Designing an antibody Fv against a KTSC domain protein

A histidine on a helix crowded with charged side chains was the most distinctive residue of this site. The target was a KTSC domain-containing protein from Bifidobacterium, possibly just one domain of it, and the binder was an antibody Fv. All structures and outcomes here were predicted by computation, and none was tested experimentally.

Target sequence: MSGRYSLPDGIGVPYHVPISDTESDLHIQVGDRFYGFVRESRLFDGRCEYTPLAPVGGYYEPVGDTQYPTLPEALAALADHLGDEDLKHRLEKES

Starting Fv: VH: QVQLQQSDAELVKPGASVKISCKASGYTFTNILMHWVKQKPEQGLEWIGYIYFKDGDTKYNEKFKGKATLTADKSSSTAYMQLNSLTSEDSAVYFCKMRRPHYWGQGTTLTVSS VL: DIVMTQSQKFMSTSLGNRVSVTCKASQNVGSFLAWFQQKPGQSPKTLIYSGRNRHSGVPDRFTGSGSGTDFTLTINNVQSEDLAEYFCQQDKKGRLTFGGGTKLEIK

Here is the predicted structure of the unmutated complex.
């Protein structure tokens, strides 16, 4: 599953959380730790869009109002939001 | 408060090289990514490249490959840019810019004159 | 290269007014967009980063909006100290490109 998304070594998607027939929240793992979620949305033309989600109180909410065409790009936006310079750099090197 | 302190203005002859420094202070930094930017009078801003202090990784604008060399010293939180084979086209103000937090250095004026 | 276009090179306004500076990207840059202010003889000062986040010490009358390819910097209640040039900058994949700038004059 993680190879589907072209992620750097040490970053994976161990499982999906189904939301609907066309959306799932991807569980993002960095090393041995849960990092956060990215929502995958399947469009009518078969392409997917990715929405970074950040914790707000007890819930995960979209970061900004942009969807991304790839998981690495959405995850880079999540890292940027969290101030994680190292992860952002790793993702931008590989994408 | 974060400060980026650049080295003093330089007046040099064509064909020379110069090394401009940029020291980050006022905050403990673990993962500095430092950009360098060129600004000429009445012209826009041009990105030269960046250096990531943690692993020394660099990326350059193709226009500046061979012209600029970026290095860093993690222990002093200082980035360096060396400009080679200077011509009058290299006369400009050069800024360092940290990616995050988003601070700019004060600029270093380089004048290349015969 | 991602080209950043600021179609208005000059704008003029009066104190207390609201102005909007626009910026277009040639490609989708997501939220990887910053705005900065530069006064003559000074270094740039970052106003907005990551599309709409105000940098430390920036008054709340400065707001960023938009995403993808179309971005706006809005200055509410324009003050005399807002006389400056305003630039957008994209940061997609660590490569920077800059808009050409918009000079704001205050009558």
């Amino acid at each position: 599953m993680s190879g589907r998304y072209s992620l750097p070594d040490g970053i994976g998607v161990p499982y999906h959380v189904p939301i609907s027939d066309t959306e799932s929240d991807l569980h993002i793992q960095v090393g041995d730790r849960f990092y956060g979620f990215v929502r995958e949305s399947r469009l009518f033309d078969g392409r997917c869009e990715y929405t970074p989600l950040a914790p707000v109180g007890g819930y995960y909410e979209p970061v900004g109002d942009t969807q991304y065409p790839t998981l690495p790009e959405a995850l880079a936006a999540l890292a940027d939001h969290l101030g994680d310079e190292d992860l952002k750099h790793r993702l931008e090197k590989e994408s | 408060q974060v400060q980026l302190q650049q080295s003093d203005a330089e007046l040099v002859k064509p064909g020379a090289s110069v090394k401009i420094s940029c020291k980050a202070s006022g905050y403990t930094f673990t993962n500095i990514l430092m950009h360098w930017v060129k600004q000429k009078p009445e012209q826009g801003l041009e990105w030269i490249g960046y250096i990531y202090f943690k692993d020394g990784d660099t990326k350059y604008n193709e226009k500046f490959k061979g012209k600029a060399t970026l290095t860093a010293d993690k222990s002093s939180s200082t980035a360096y840019m060396q400009l080679n084979s200077l011509t009058s086209e290299d006369s400009a103000v050069y800024f360092c810019k940290m990616r995050r937090p988003h601070y700019w250095g004060q600029g270093t004026t380089l004048t290349v004159s015969s | 290269d991602i080209v950043m276009t600021q179609s208005q090179k000059f704008m003029s306004t009066s104190l207390g007014n609201r102005v909007s500076v626009t910026c277009k990207a040639s490609q989708n840059v997501g939220s990887f967009l910053a705005w900065f202010q530069q006064k003559p003889g000074q270094s740039p000062k970052t106003l907005i980063y990551s599309g709409r986040n105000r940098h430390s010490g920036v008054p709340d009358r400065f707001t960023g909006s938009g995403s993808g390819t179309d971005f706006t910097l809005t200055i509410n209640n324009v003050q005399s100290e807002d006389l400056a040039e305003y630039f957008c900058q994209q940061d997609k994949k660590g490569r920077l490109t800059f808009g050409g700038g918009t000079k704001l004059e205050i009558k």

Binder residues carry HC or LC, for heavy or light chain, and are numbered sequentially along each chain rather than by an antibody scheme. Residues without a prefix belong to the target. At the start, the histidine, H89, lay against HC Y50, HC Y52 and HC D57. HC R99 and HC R100 met the region around E85, while LC F32 covered A76, A77, D80 and K88. Each round mutated the best design so far, called the parent.

Round 1 made LC S31->M in CDR-L1, where the serine hydrogen-bonded to Y68 through both backbone and side chain. The prediction flagged it as probably neutral for affinity, and the parent stayed. Methionine kept only the backbone bond, and LC S67 lost its bond to T66, so the serine hydroxyl seemed dispensable.

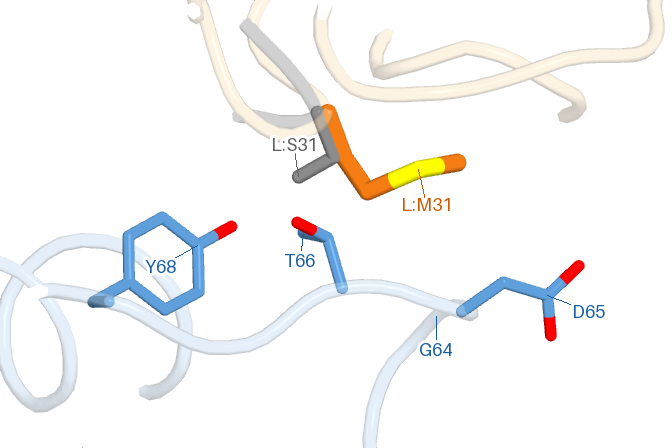
LC S31->M beside G64, D65, T66 and Y68, with the old side chain gray, the new one orange and target residues blue. These views use one predicted model apiece and draw its polar contacts as dashes; the text follows the consensus of the predictions, so the two can differ.

Round 2 tried LC G94->S in CDR-L3, at a glycine that only grazed E92. Swapped into the parent, serine severely impaired predicted binding and was dropped. The complex could not be modelled reliably. Glycine allows tight approaches and unusual backbone angles, and this loop may have needed either.

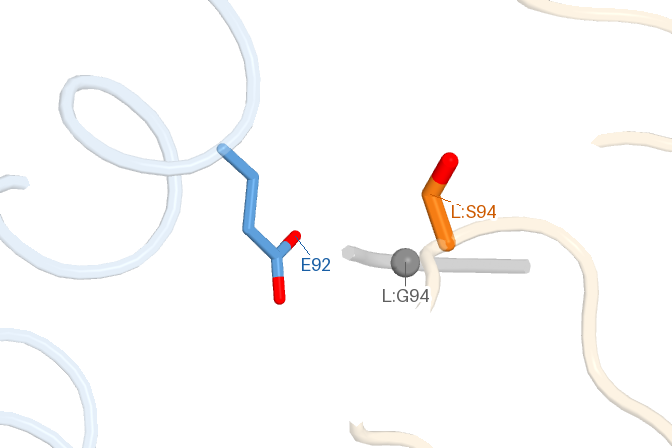
LC G94->S near E92.

Round 3 made LC K93->F in the same loop, replacing a lysine that rested against S95. Benchmarked against the parent, the variant ranked higher for predicted binding and took its place. The ring kept S95 and also reached E73, although HC K54 no longer lay against D86. A broad, rigid side chain probably covered this surface better than a flexible one.

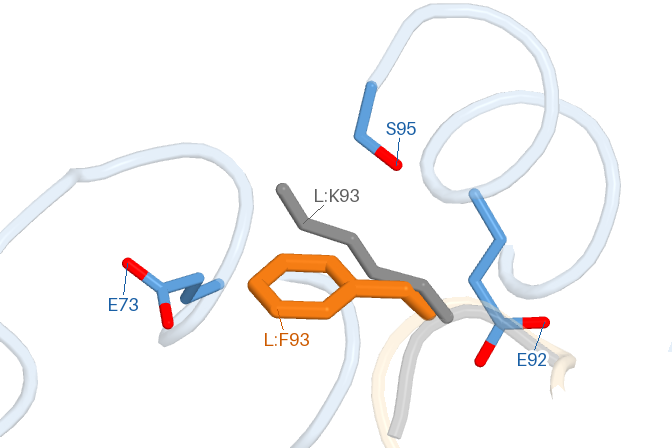
LC K93->F with E73, E92 and S95.

Round 4 tested HC L33->Y in CDR-H1, where leucine just brushed H89. The computed outcome was negative for binding, and the parent stayed. Tyrosine lay against E85 and H89 and hydrogen-bonded to H89, and HC K54 settled back against D86. However, HC K59 lost a bond to the E92 backbone and LC F32 lost touch with Y68. Local gains may have been outweighed by shifts elsewhere.

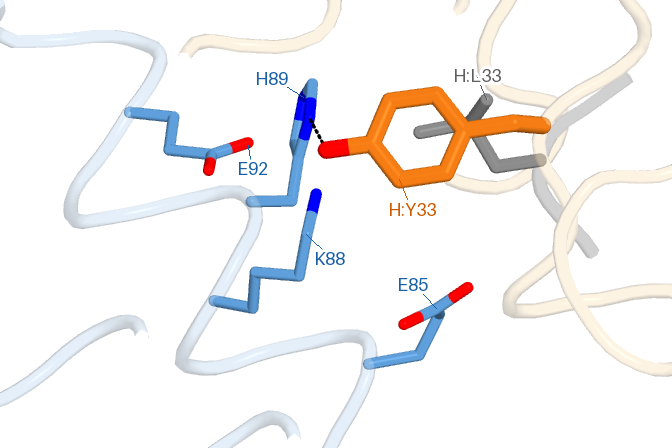
HC L33->Y among E85, K88, H89 and E92.

Round 5 combined HC I32->Y, HC L33->Y and LC S31->I. HC I32 had no lasting target contact, HC L33 brushed H89, and LC S31 bonded to Y68. As far as predicted binding went, the set was beneficial, and it became the parent. HC Y32 still made no lasting contact. HC Y33 lay against E85 and H89 and hydrogen-bonded to K88 and H89, while LC I31 kept the backbone bond to Y68 and reached A77 and D80.

Nearby, HC Y52 gained a bond to the D86 backbone and HC D55 replaced HC D57 in bonding to H89, while HC R99 lost bonds to E92 and the E85 backbone. Since HC Y33 alone had fared worse, its value apparently depended on its companions, and no single mutation could be credited.

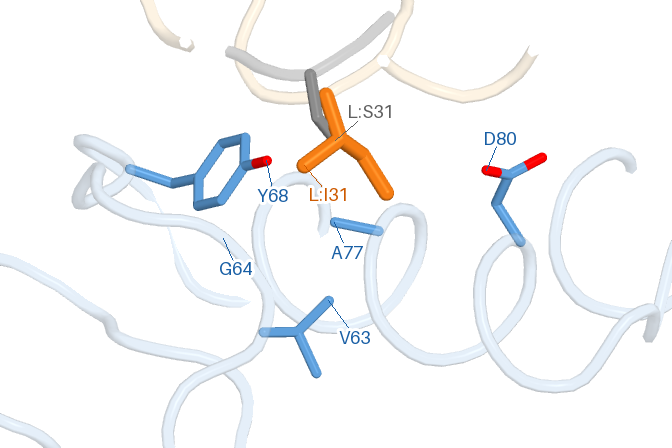
LC S31->I with V63, G64, Y68, A77 and D80.

Round 6 combined HC Y32->F, HC K54->Y and LC F93->L. HC Y32 had no stable partner, HC K54 formed a salt bridge with D86, and LC F93 touched E73 and S95, with a backbone bond to E92. Against the parent, the variant was expected to bind far more weakly and was discarded. No dependable structure emerged. Losing the salt bridge or the LC ring could have mattered, but the effects were inseparable.

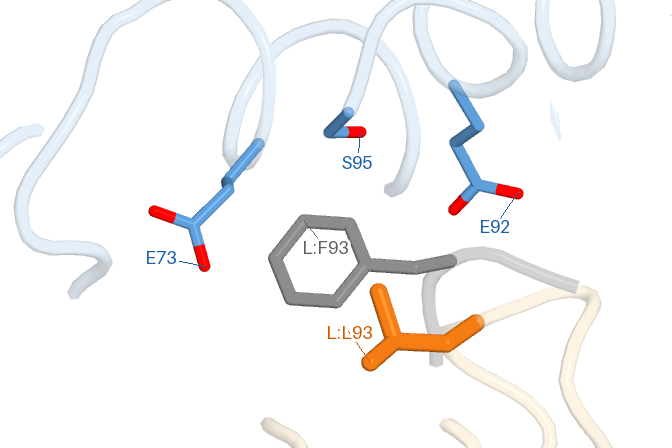
LC F93->L laid onto the parent's pose, with E73, E92 and S95.

Round 7 made HC Y33->D, replacing the tyrosine that spanned E85, K88 and H89. The prediction flagged a large affinity loss, so tyrosine stayed. Aspartate kept only a hydrogen bond to H89. HC R99 regained its salt bridge to E92, but CDR-H2 lost contacts with D86 and H89. The short acid probably left space unfilled and sat poorly near E85.

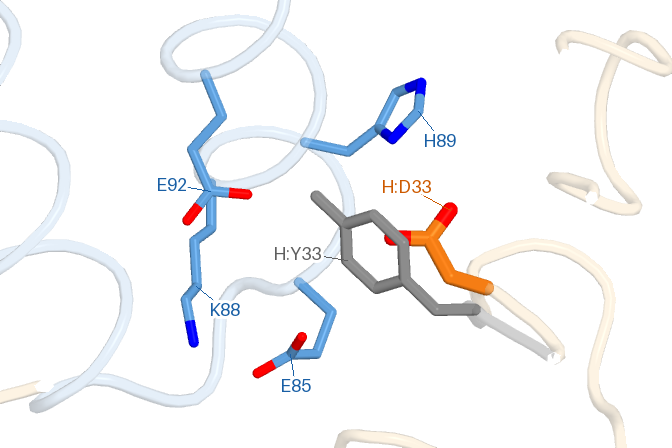
HC Y33->D among E85, K88, H89 and E92.

Round 8 tried LC S50->D in CDR-L2, where serine hydrogen-bonded to D80. Placed in the parent, aspartate badly impaired predicted binding and was not kept. The binding geometry became uncertain. Most likely, exchanging a hydrogen-bond donor for a carboxylate set two negative charges against each other.

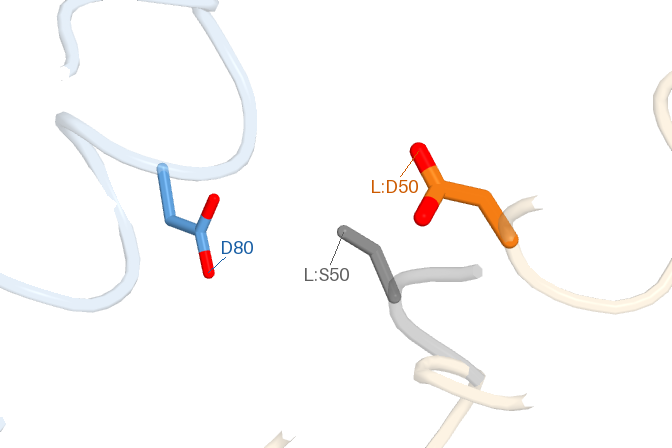
LC S50->D beside D80.

Round 9 made LC F32->W, at the CDR-L1 ring covering A76, A77, D80 and K88. The variant ranked lower than the parent for predicted binding, and phenylalanine stayed. Tryptophan kept both alanines, reached Y68 and E73 and hydrogen-bonded to D80, but left K88. HC Y50, HC K59 and LC N28 also lost contacts with H89, E92 and Q67, respectively. The larger ring may have nudged the whole Fv out of position.

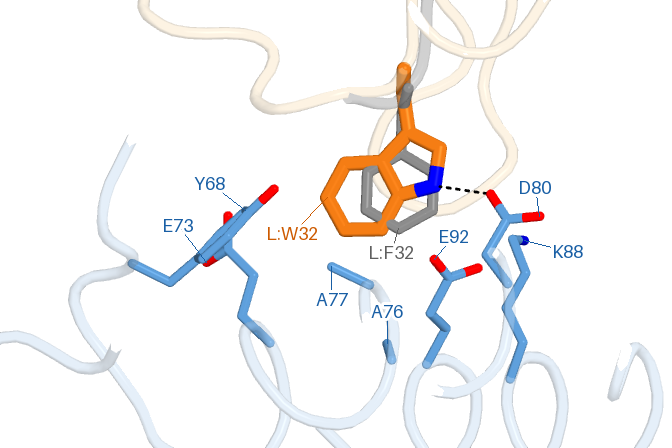
LC F32->W with Y68, E73, A76, A77, D80, K88 and E92.

Round 10 tested LC D91->Y in CDR-L3. This aspartate had paired with K88 in the starting design but had no persistent target contact in the parent. The computed outcome was strongly negative for binding, and the mutation was dropped. No credible complex resulted, and the parent's contacts did not explain why. Tyrosine may have crowded neighbouring loops.

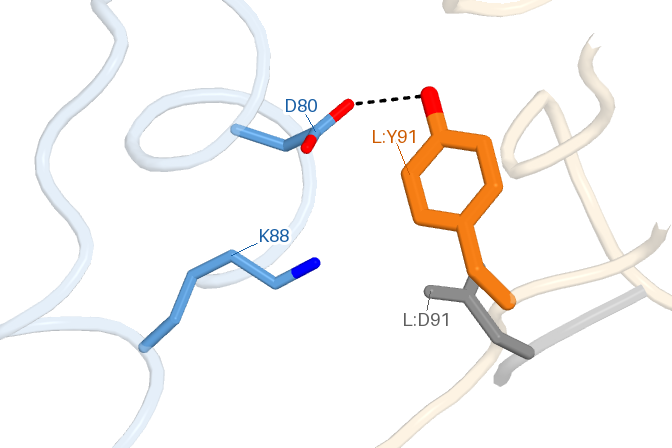
LC D91->Y near D80 and K88.

Round 11 combined HC D55->L, LC G30->F and LC S50->A. HC D55 bonded to H89 and formed a salt bridge with K93, LC G30 skimmed T66 and Y68, and LC S50 bonded to D80. For predicted binding the set was highly detrimental, and the parent stayed. The Fv could not be placed with confidence. Two polar partners had gone and a ring had replaced a glycine, any of which might have been responsible.

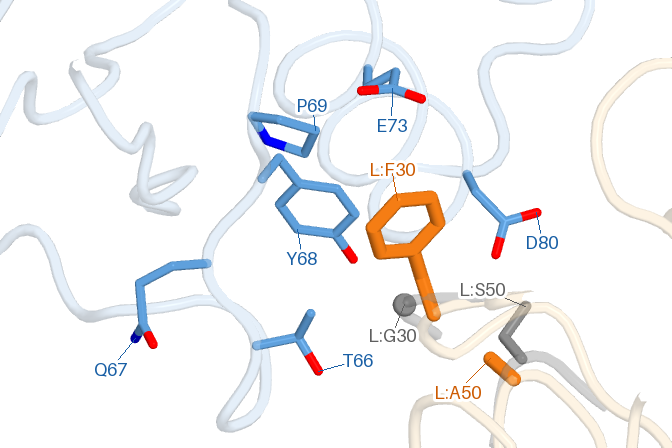
LC G30->F and LC S50->A with T66, Q67, Y68, P69, E73 and D80.

Round 12 combined HC K54->R, HC R100->Q and LC R52->S. HC K54 paired with D86, and LC R52 lightly touched G64 and D65. HC R100, in CDR-H3, held D80 by a salt bridge and a bond to its backbone, and leaned on E85. The variant was expected to bind much more weakly than the parent and was set aside. Its placement was unreliable. Removing the charge that faced D80 was a plausible cause, though not an isolated one.

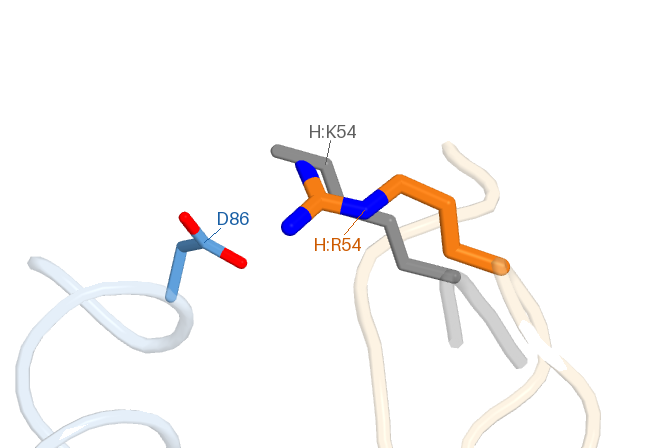
HC K54->R laid onto the parent's pose, beside D86.

Round 13 made LC G94->D, at a glycine whose backbone now hydrogen-bonded to E92. The prediction flagged a steep drop in affinity, so glycine stayed. No trustworthy complex formed in the model. Repulsion from E92 was possible, but neutral serine had fared badly too, which pointed more to limited room or backbone strain.

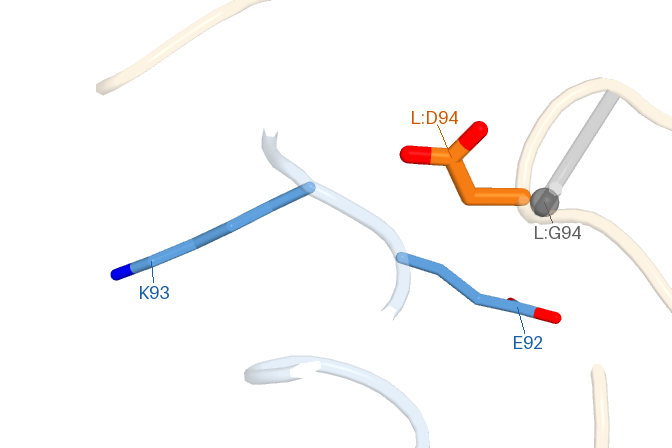
LC G94->D laid onto the parent's pose, with E92 and K93.

Round 14 combined HC Y33->R, HC R99->Y and LC G94->N. HC Y33 spanned E85, K88 and H89, HC R99 formed salt bridges with D80 and E85 while lying against the like-charged K88, and LC G94 bonded to E92. Swapped into the parent, the three greatly impaired predicted binding and were discarded.

HC R33 paired with E85 but sat near K88 and no longer touched H89. HC Y99 bonded to D80 and lay against E85 and K88, while LC N94 bonded to K88 and touched E92. HC D55 lost both H89 and K93, although HC D57 bonded to H89 again. The new contacts apparently did not compensate for the lost salt bridges and the looser hold on H89.

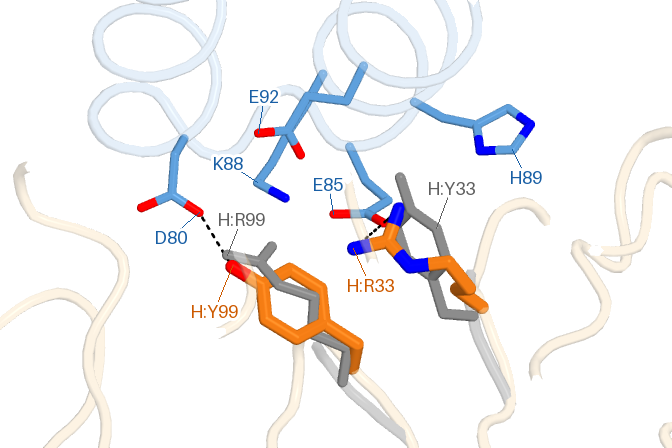
HC R99->Y and HC Y33->R with D80, E85, K88, H89 and E92.

Round 15 combined HC D57->G, HC R100->Q and LC F32->V. HC D57 rested against H89 and K93, HC R100 held D80, and LC F32 covered the patch around A76 and A77. Benchmarked against the parent, the variant ranked far lower for predicted binding and was dropped. The model found no convincing arrangement. All three side chains had shrunk, probably weakening several parts of the interface at once.

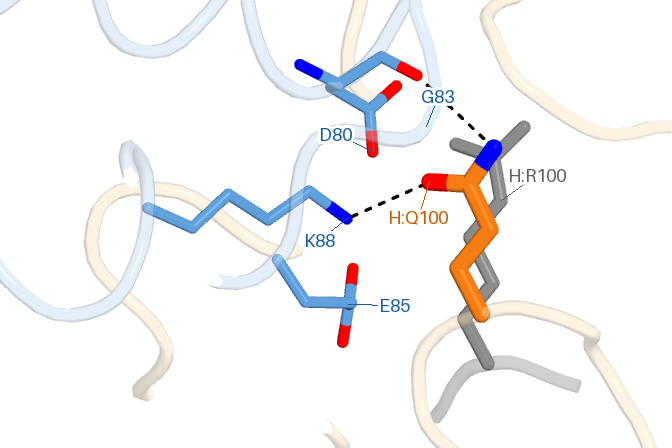
HC R100->Q with D80, G83, E85 and K88.

Round 16 tried LC R52->Q in CDR-L2. The arginine had begun in a salt bridge with D65 but now only grazed G64 and D65. The computed outcome was about flat for binding, and the parent stayed. Glutamine made no lasting contact, while LC S67 came to rest against D65. The charge at this edge seemed to contribute little.

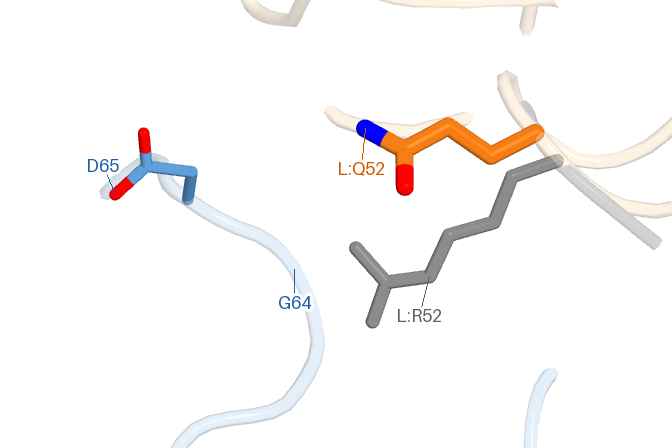
LC R52->Q near G64 and D65.

Round 17 combined HC Y33->F, HC R100->G and LC I31->F. HC Y33 hydrogen-bonded to K88 and H89, HC R100 held D80, and LC I31 touched Y68, A77 and D80. As far as predicted binding went, the set was very detrimental and was not kept. The complex could not be confidently modelled. The lost hydroxyl, the lost arginine and the added ring were all possible causes.

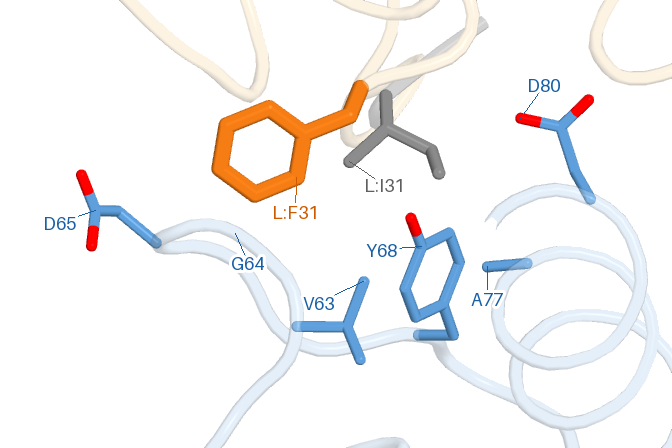
LC I31->F laid onto the parent's pose, with V63, G64, D65, Y68, A77 and D80.

The best design overall was the round 5 variant, carrying HC I32->Y, HC L33->Y, LC S31->I and LC K93->F. It ranked far above the start for predicted binding, with a confidently modelled interface.

Final Fv: VH: QVQLQQSDAELVKPGASVKISCKASGYTFTNYYMHWVKQKPEQGLEWIGYIYFKDGDTKYNEKFKGKATLTADKSSSTAYMQLNSLTSEDSAVYFCKMRRPHYWGQGTTLTVSS VL: DIVMTQSQKFMSTSLGNRVSVTCKASQNVGIFLAWFQQKPGQSPKTLIYSGRNRHSGVPDRFTGSGSGTDFTLTINNVQSEDLAEYFCQQDKFGRLTFGGGTKLEIK

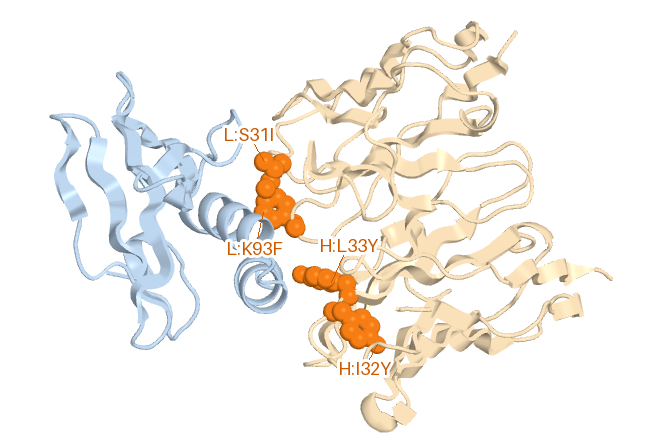
The final complex, with the target pale blue, the binder pale orange and side chains that differ from the start as orange spheres.

Taken together, the predictions favored tyrosines around H89, at HC 50, HC 52 and HC 33, the last only in company with HC Y32 and LC I31. They favored phenylalanine at LC 32 over A76 and A77, with isoleucine beside it, and another phenylalanine at LC 93 against E73 and S95. D80 was best met by a small neutral donor at LC 50 and by arginines at HC 99 and HC 100, which also contacted E85. HC K54 and HC D55 supplied opposite charges for D86 and K93, though these four charged residues were only changed alongside others.

The predictions argued against acids at HC 33 or LC 50, tryptophan at LC 32, tyrosine at LC 91, and replacing the glycine at LC 94. LC 52, at the rim, tolerated losing its charge to glutamine.